# Mutating an antibody Fv against a carboxyltransferase domain-containing protein

The target, a carboxyltransferase domain-containing protein from Gammaproteobacteria: MKPRIEVVAIDCLMLRLFDDIAESNMPWMLAASERLRASFAGQLIDLVPSYTTLMVHYDLLALSPAQARELINQALTGLQP

The starting Fv, numbered sequentially along each chain: VH: EVQLVESGGGLVQPGGSLRLSCAASGFTSLPQIFHWVRQAPGKGLEWVASIRATISKTSYADSVKGRFTISADTSKNTAYLQMNSLRAEDTAVYYCAREEYSPTKGYEGFIYWGQGTLVTVSS VL: DIQMTQSPSSLSASVGDRVTITCRASQSINNNLAWYQQKPGKAPKLLIYSASKLASGVPSRFSGSRSGTDFTLTISSLQPEDFATYYCQQLNYRNRIFTFGQGTKVEIK

Here is the predicted structure of the unmutated complex.
Amino acid sequence: MKPRIEVVAIDCLMLRLFDDIAESNMPWMLAASERLRASFAGQLIDLVPSYTTLMVHYDLLALSPAQARELINQALTGLQP
Amino acid sequence: EVQLVESGGGLVQPGGSLRLSCAASGFTSLPQIFHWVRQAPGKGLEWVASIRATISKTSYADSVKGRFTISADTSKNTAYLQMNSLRAEDTAVYYCAREEYSPTKGYEGFIYWGQGTLVTVSS
Amino acid sequence: DIQMTQSPSSLSASVGDRVTITCRASQSINNNLAWYQQKPGKAPKLLIYSASKLASGVPSRFSGSRSGTDFTLTISSLQPEDFATYYCQQLNYRNRIFTFGQGTKVEIK
């Protein structure tokens, strides 16, 4: 797993966890989703998981893009499936 | 076992300064957010300040802005409240509190509280 | 800023009575409201979060409800251990400002 963050919009980041679709991804996707919700502490507008990515839509009135990136990094630190 | 322990309270003259500490132990979950809440003798609860330690994002009640500074040391799981230009109306028990997130319950209010530390501002 | 107006400031009731405490927000806060119980010399204890959800270990005689910006804490049958002061609190997660109501002291007749 090599996490990458891509800008999708001014208030939306795409977190790519995997390059290929696989059943073994699901425990990681669920764990990352839970950690992202906890890390953003109520300042997440929406979190949309896909097969290999998580779309992170955050409250731009509460968080800067740099702060949102740091919260994503915190969520991934020590992540376990 | 989750525990919050405040320290640093005491007697101080008006215009003086004190630094409070809140040491957290047993916390394994996110988020890393500390709150200070005070209660003057015989009065109600007043939220004072909060910090989200990861991004050093702070917020303050209007009554303390410019005089109090909240900070955190994530390596020690400890928050601090630097109180400057103290006034008699700052006399209170100061509590440290933390919230918790769970996937099933979401954000619960201030579920964890310390025992409080007394600050007395008097001549 | 959001102000929380809590009423009554105090009340006296008998064991077994239904007790109702109200809190009004100055503007919409959705369900971002908590209720706390505090006994003399002790730290507050969370009773209700998200307006109506019961915290772990809290007796089922406690309940919370919302109608618009009006919030209610109900104790369905008051017990001797419920003598305490109760506080509502709004939680603004965007600005991270957390305002308490003035408190309601419940005294047992």

Nothing here was measured: the structures and all effects on binding are a prediction model's presumably reasonable guesses.

## Trial 1: heavy R52G/Y107F and light Y93W

In the starting design, the first reference, heavy R52 hydrogen-bonded to target Q43 and the S39 and F40 backbone, and touched L71. Heavy Y107 bonded to the target backbone at R37, A38 and A41, while light Y93's backbone bonded to Q43.

Predicted affinity was much lower, and the variant could not be placed reliably. Losing both the arginine side chain and the tyrosine hydroxyl may have cost important hydrogen bonds, though the mutations cannot be judged separately.

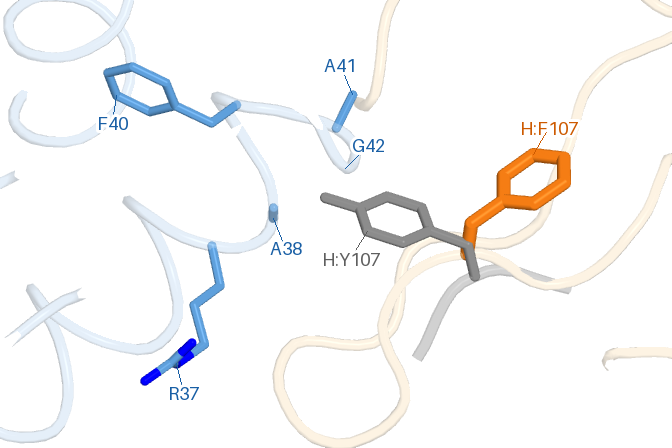
Heavy Y107F overlaid on the reference pose near target R37, A38 and A41, with the old side chain gray, the new one orange and target residues blue. Each close-up shows one of several predicted models, with close polar atoms joined by dashes; the text counts only contacts that most of the models share.

## Trial 2: heavy L30V and light Y93H/R94H

Heavy L30 lay against target R35, A38, S39 and Q74. Light Y93 and R94 both bonded to Q43 through their backbones, and R94 also touched L61 and formed a salt bridge with D59.

This combination lowered predicted affinity and left the binding mode uncertain. Valine has less reach than leucine, and a mostly neutral histidine is a poor partner for aspartate, so either could have contributed.

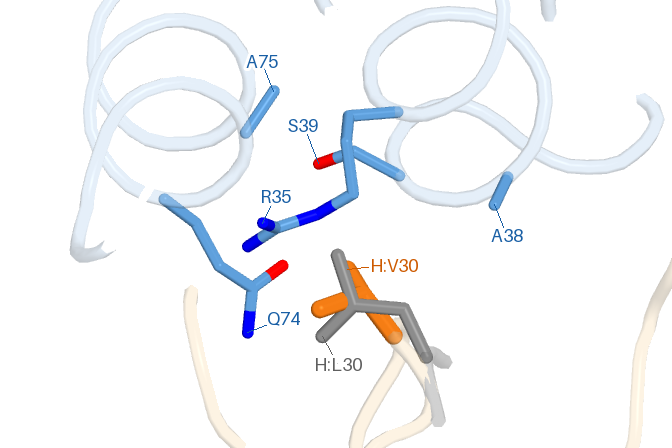
Heavy L30V beside target R35, A38, S39 and Q74.

## Trial 3: heavy L30Q and light R94I

These mutations replaced the same leucine by target A38 and the arginine paired with target D59.

Predicted affinity fell sharply, with no trustworthy pose. Glutamine put a polar group into a packing role and isoleucine could not form a salt bridge, but their shares of the loss are unknown.

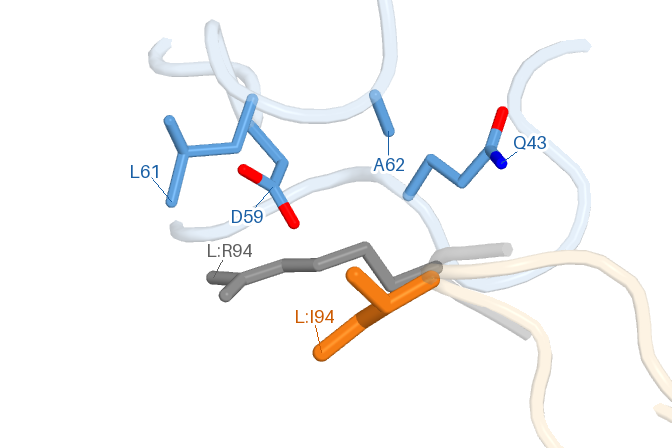
Light R94I superimposed on the reference pose near target Q43, D59 and L61.

## Trial 4: heavy E108N

Heavy E108, in CDR-H3, had no persistent contact with the target.

Predicted affinity was higher, and this variant became the reference. N108 made no lasting contact either, but the pose shifted. Heavy T28's backbone bonded to target R35, heavy Y101 traded R37 for A41, and heavy T54 took over the E70 contact from I55 while losing its bond to Q74. Removing the charge may have changed how the loop settled, but the contacts offer no direct explanation.

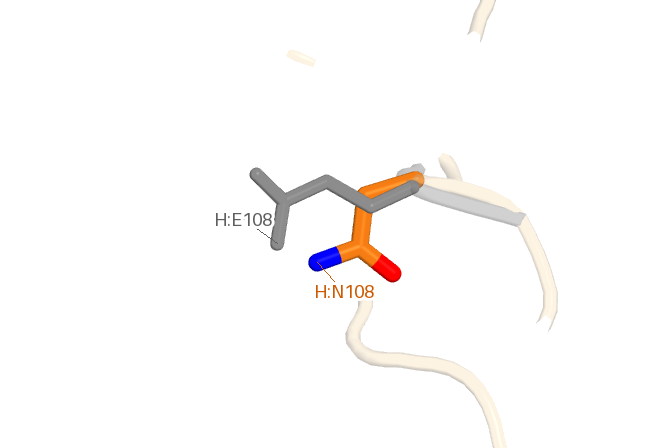
Heavy E108N, with the old binder overlaid on the new pose and no target residue close enough to draw.

## Trial 5: heavy P31I/I55L

Heavy P31 rested on target A41, and heavy I55 on the helical residues Q67 and L71.

The result was a far lower predicted affinity and no dependable complex. Proline may have held CDR-H1 in shape, or leucine's different branching may have fitted the helix poorly.

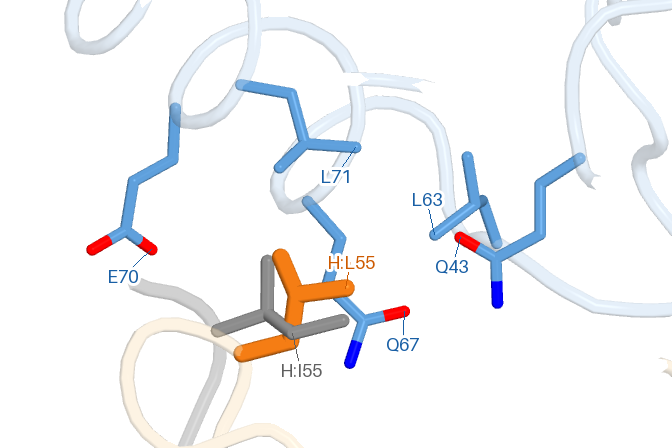
Heavy I55L near target Q67, E70 and L71.

## Trial 6: light Y93F

In the shifted pose, light Y93 no longer contacted the target consistently.

Removing its hydroxyl gave a lower predicted affinity. The F93 backbone bonded to target Q43, and several contacts reverted to their starting arrangement: heavy T54 regained its bond to Q74, while heavy T28 lost R35 and Y101 lost A41 and G42. These exchanges do not clearly account for the decline.

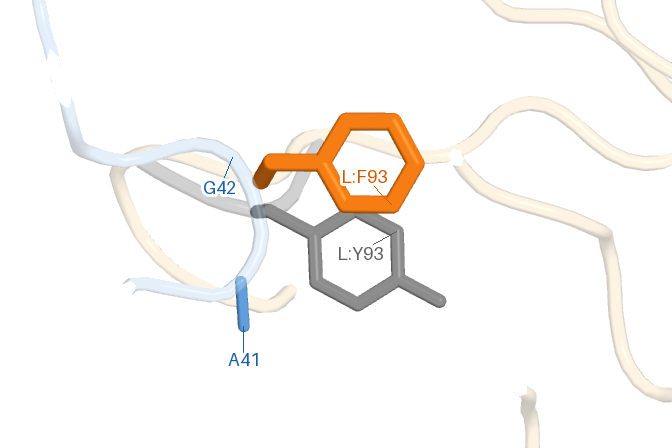
Light Y93F by target A41 and G42, with the old binder overlaid on the new pose.

## Trial 7: heavy R52Y/T54L/Y101L

Heavy R52 bonded to target S39, F40 and Q43, and T54 sat against E70, L71 and Q74. Heavy Y101 covered A38 and A41 and bonded to the G42 backbone.

Predicted affinity dropped a long way, and the model found no convincing arrangement. A rigid ring at 52 and a larger residue at 54 might have crowded the interface, while leucine at 101 gave up both ring and hydroxyl.

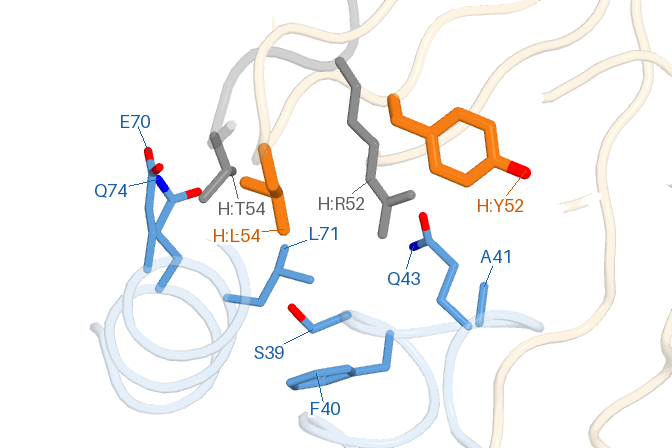
Heavy R52Y and T54L near target S39, F40, Q43, L71 and Q74.

## Trial 8: heavy K57I

Heavy K57 only grazed target A62.

With isoleucine there, predicted affinity was lower. I57 packed against target Q67 and the salt bridge from light R94 to D59 returned, but heavy T28 lost its bond to R35. This edge of the site may prefer a flexible, charged side chain to additional hydrophobic contact.

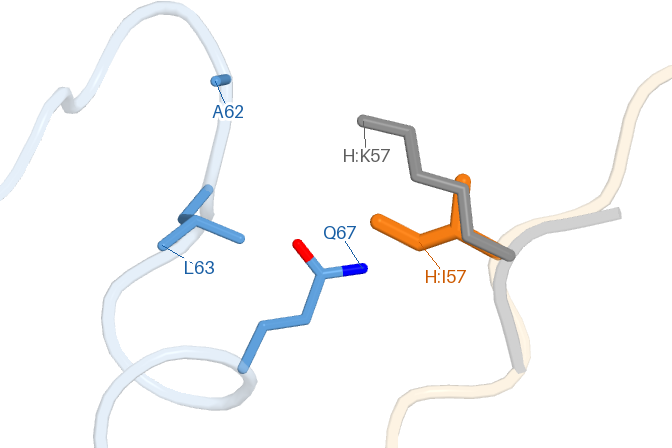
Heavy K57I beside target A62, L63 and Q67.

## Trial 9: heavy L30P

Heavy L30 still lay against target R35, A38, S39 and Q74.

Proline made predicted affinity much lower and left the pose unresolved. It probably both shortened the side chain's reach and constrained the CDR-H1 backbone unfavorably.

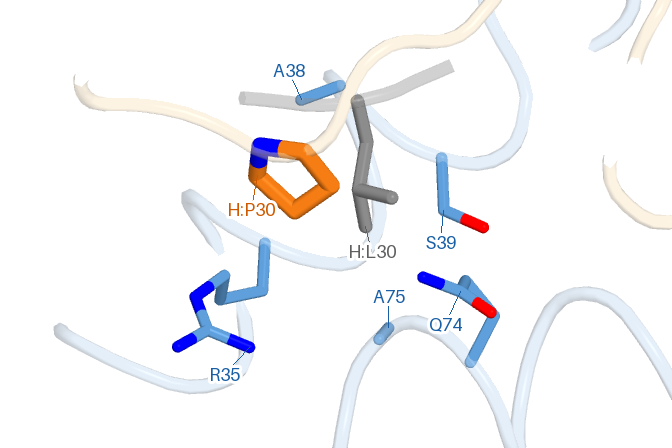
Heavy L30P near target R35, A38, S39 and Q74.

## Trial 10: heavy L30F

This mutation put an aromatic ring in place of the same leucine, between target A38 and Q74.

Predicted affinity came out lower. F30 touched the same target residues as leucine, and heavy R52 gained contact with L71, but the heavy T28 bond to R35 disappeared. Together with the other substitutions here, this suggested that leucine's shape mattered beyond its hydrophobicity.

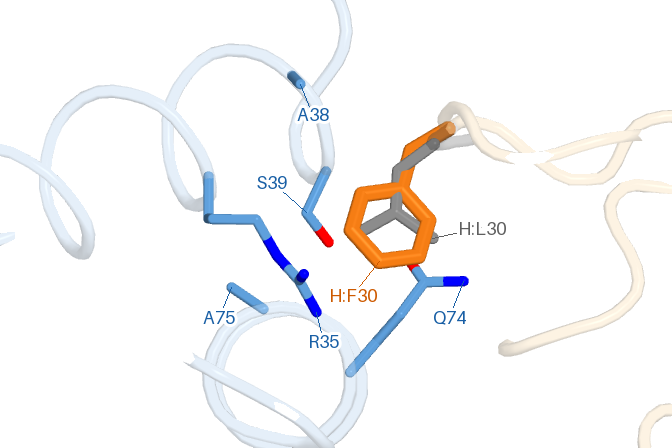
Heavy L30F against target R35, A38, S39 and Q74.

## Trial 11: heavy R52M and light Y93F

Heavy R52 was hydrogen-bonded to target Q43 and the S39 and F40 backbone, while light Y93 had no stable contact.

The pair raised predicted affinity and was carried into the new reference. M52 packed against target Q43 and L71, F93 met G42, and heavy K57 gained a bond to Q43. Since Y93F alone had been unfavorable on the same reference, R52M made the difference, though it may have needed F93. Methionine plausibly supplied flexible nonpolar packing that glycine and tyrosine could not, and arginine's hydrogen bonds proved replaceable.

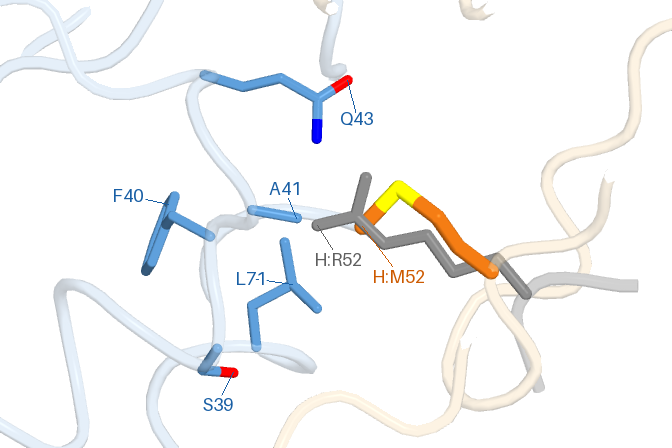
Heavy R52M among target S39, F40, Q43 and L71.

## Trial 12: heavy I55V

Heavy I55 packed along target Q67, E70 and L71.

Trimming it to valine lowered predicted affinity. V55 kept those neighbors and added a backbone bond to Q67, and the light F93 and R94 backbones bonded to Q43, but heavy K57 lost its own bond to Q43. The smaller side chain probably covered the helix less well.

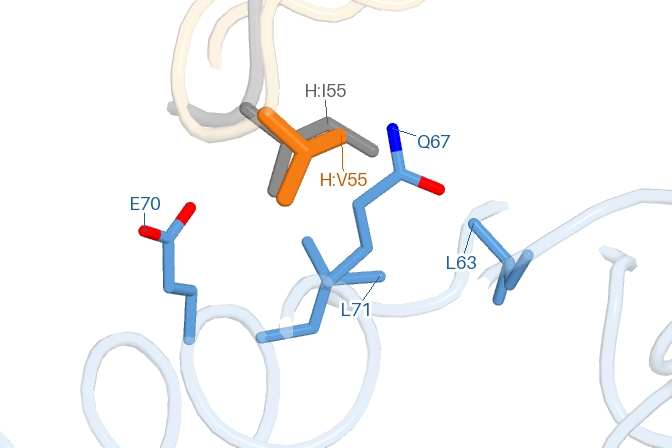
Heavy I55V against target Q67, E70 and L71.

## Trial 13: heavy S102D/G106D/G109A

None of the original residues, all in CDR-H3, touched the target persistently.

Predicted affinity was higher, and all three mutations joined the reference. Of the new residues, only D106 reached the target, just brushing R37. Heavy N108 now packed on A41 in place of Y107, which also lost its bond to R37, and heavy M52 lost contact with Q43. Replacing glycines may have stiffened the loop, and negative charge near R37 may have helped, but no single mutation can be credited.

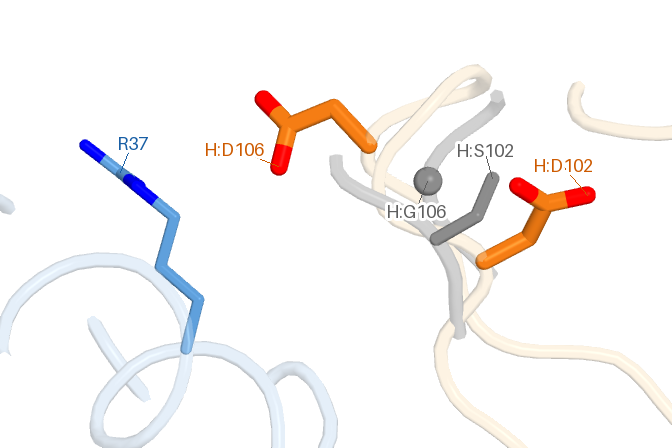
Heavy G106D and S102D with target R37.

## Trial 14: light R96L

Light R96 hydrogen-bonded to the backbone of target A41.

Predicted affinity was far lower with leucine, which made no sustained target contact. Heavy N108 also lost A41, light F93 lost G42 while gaining a bond to Q43, and heavy I55 lost E70. The arginine likely anchored this target loop, a job that a side chain without a hydrogen-bond donor could not do.

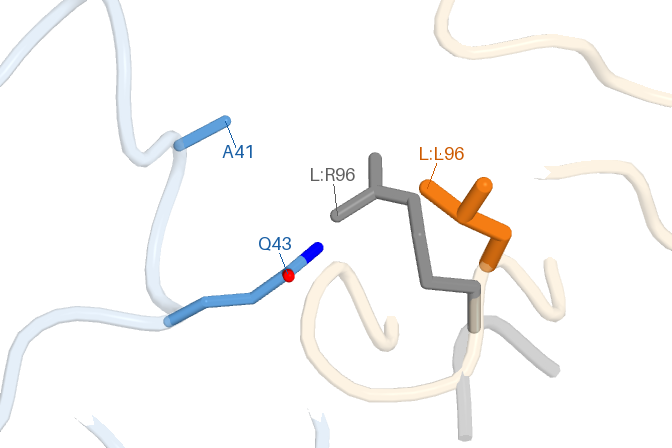
Light R96L near target A41 and Q43.

## Trial 15: heavy I33A and light R96M

Heavy I33 made only marginal contact with target A41, whose backbone was bonded by light R96.

These mutations brought a large fall in predicted affinity and no reliable pose. Methionine has length but lacks arginine's donors, consistent with the leucine result, although shrinking I33 may also have hurt.

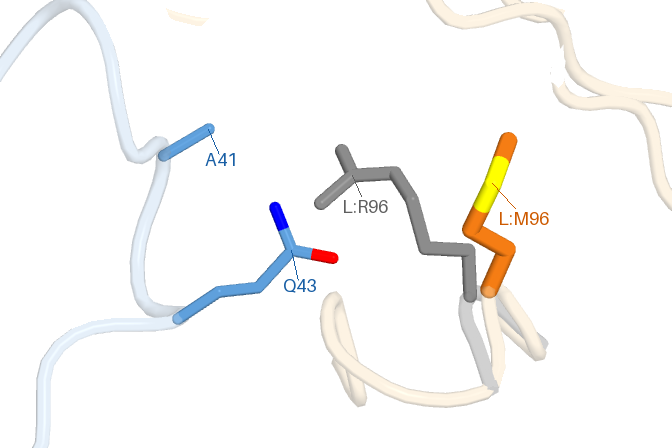
Light R96M overlaid on the reference pose near target A41 and Q43.

## The final design and what the target wants

The best design came from trial 13 and carried heavy R52M/S102D/G106D/E108N/G109A and light Y93F. Its interface was modelled with confidence, and its predicted affinity was much higher than the starting design's.

Final sequences: VH: EVQLVESGGGLVQPGGSLRLSCAASGFTSLPQIFHWVRQAPGKGLEWVASIMATISKTSYADSVKGRFTISADTSKNTAYLQMNSLRAEDTAVYYCAREEYDPTKDYNAFIYWGQGTLVTVSS VL: DIQMTQSPSSLSASVGDRVTITCRASQSINNNLAWYQQKPGKAPKLLIYSASKLASGVPSRFSGSRSGTDFTLTISSLQPEDFATYYCQQLNFRNRIFTFGQGTKVEIK

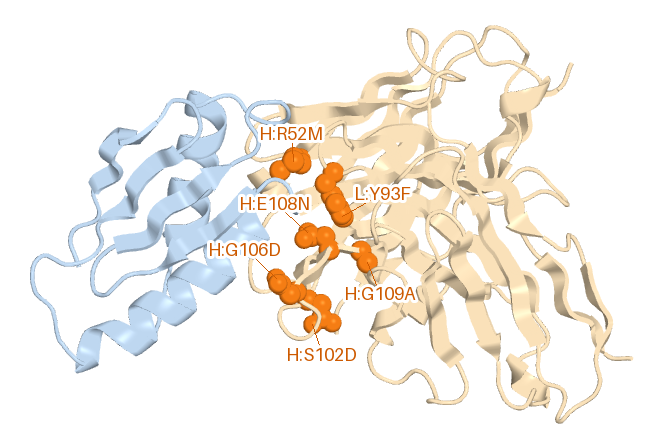
The final complex, with the target pale blue, the binder pale orange and side chains that differ from the start as orange spheres.

At the target's A41 to Q43 loop, the predictions favored hydrogen-bond donors: light R96 for the A41 backbone, and heavy K57 for Q43 and the nearby A62 backbone. Light F93 and heavy N108 packed beside them, and light R94 paired with target D59, though it was never mutated alone.

On the target's helices, they favored closely fitted packing: heavy M52 and I55 against L71, T54 bonding to Q74, P31 and Y101 over A38, and P103 against E34. Leucine remained the preferred residue at heavy 30, although it was not among the final pose's steady contacts.

The predictions argued against nonpolar replacements at light 96 or heavy 57, a smaller residue at heavy 55, and proline or phenylalanine at heavy 30. Gains came from methionine at heavy 52 together with light F93, and from CDR-H3 positions with little direct contact, so such positions deserve attention too.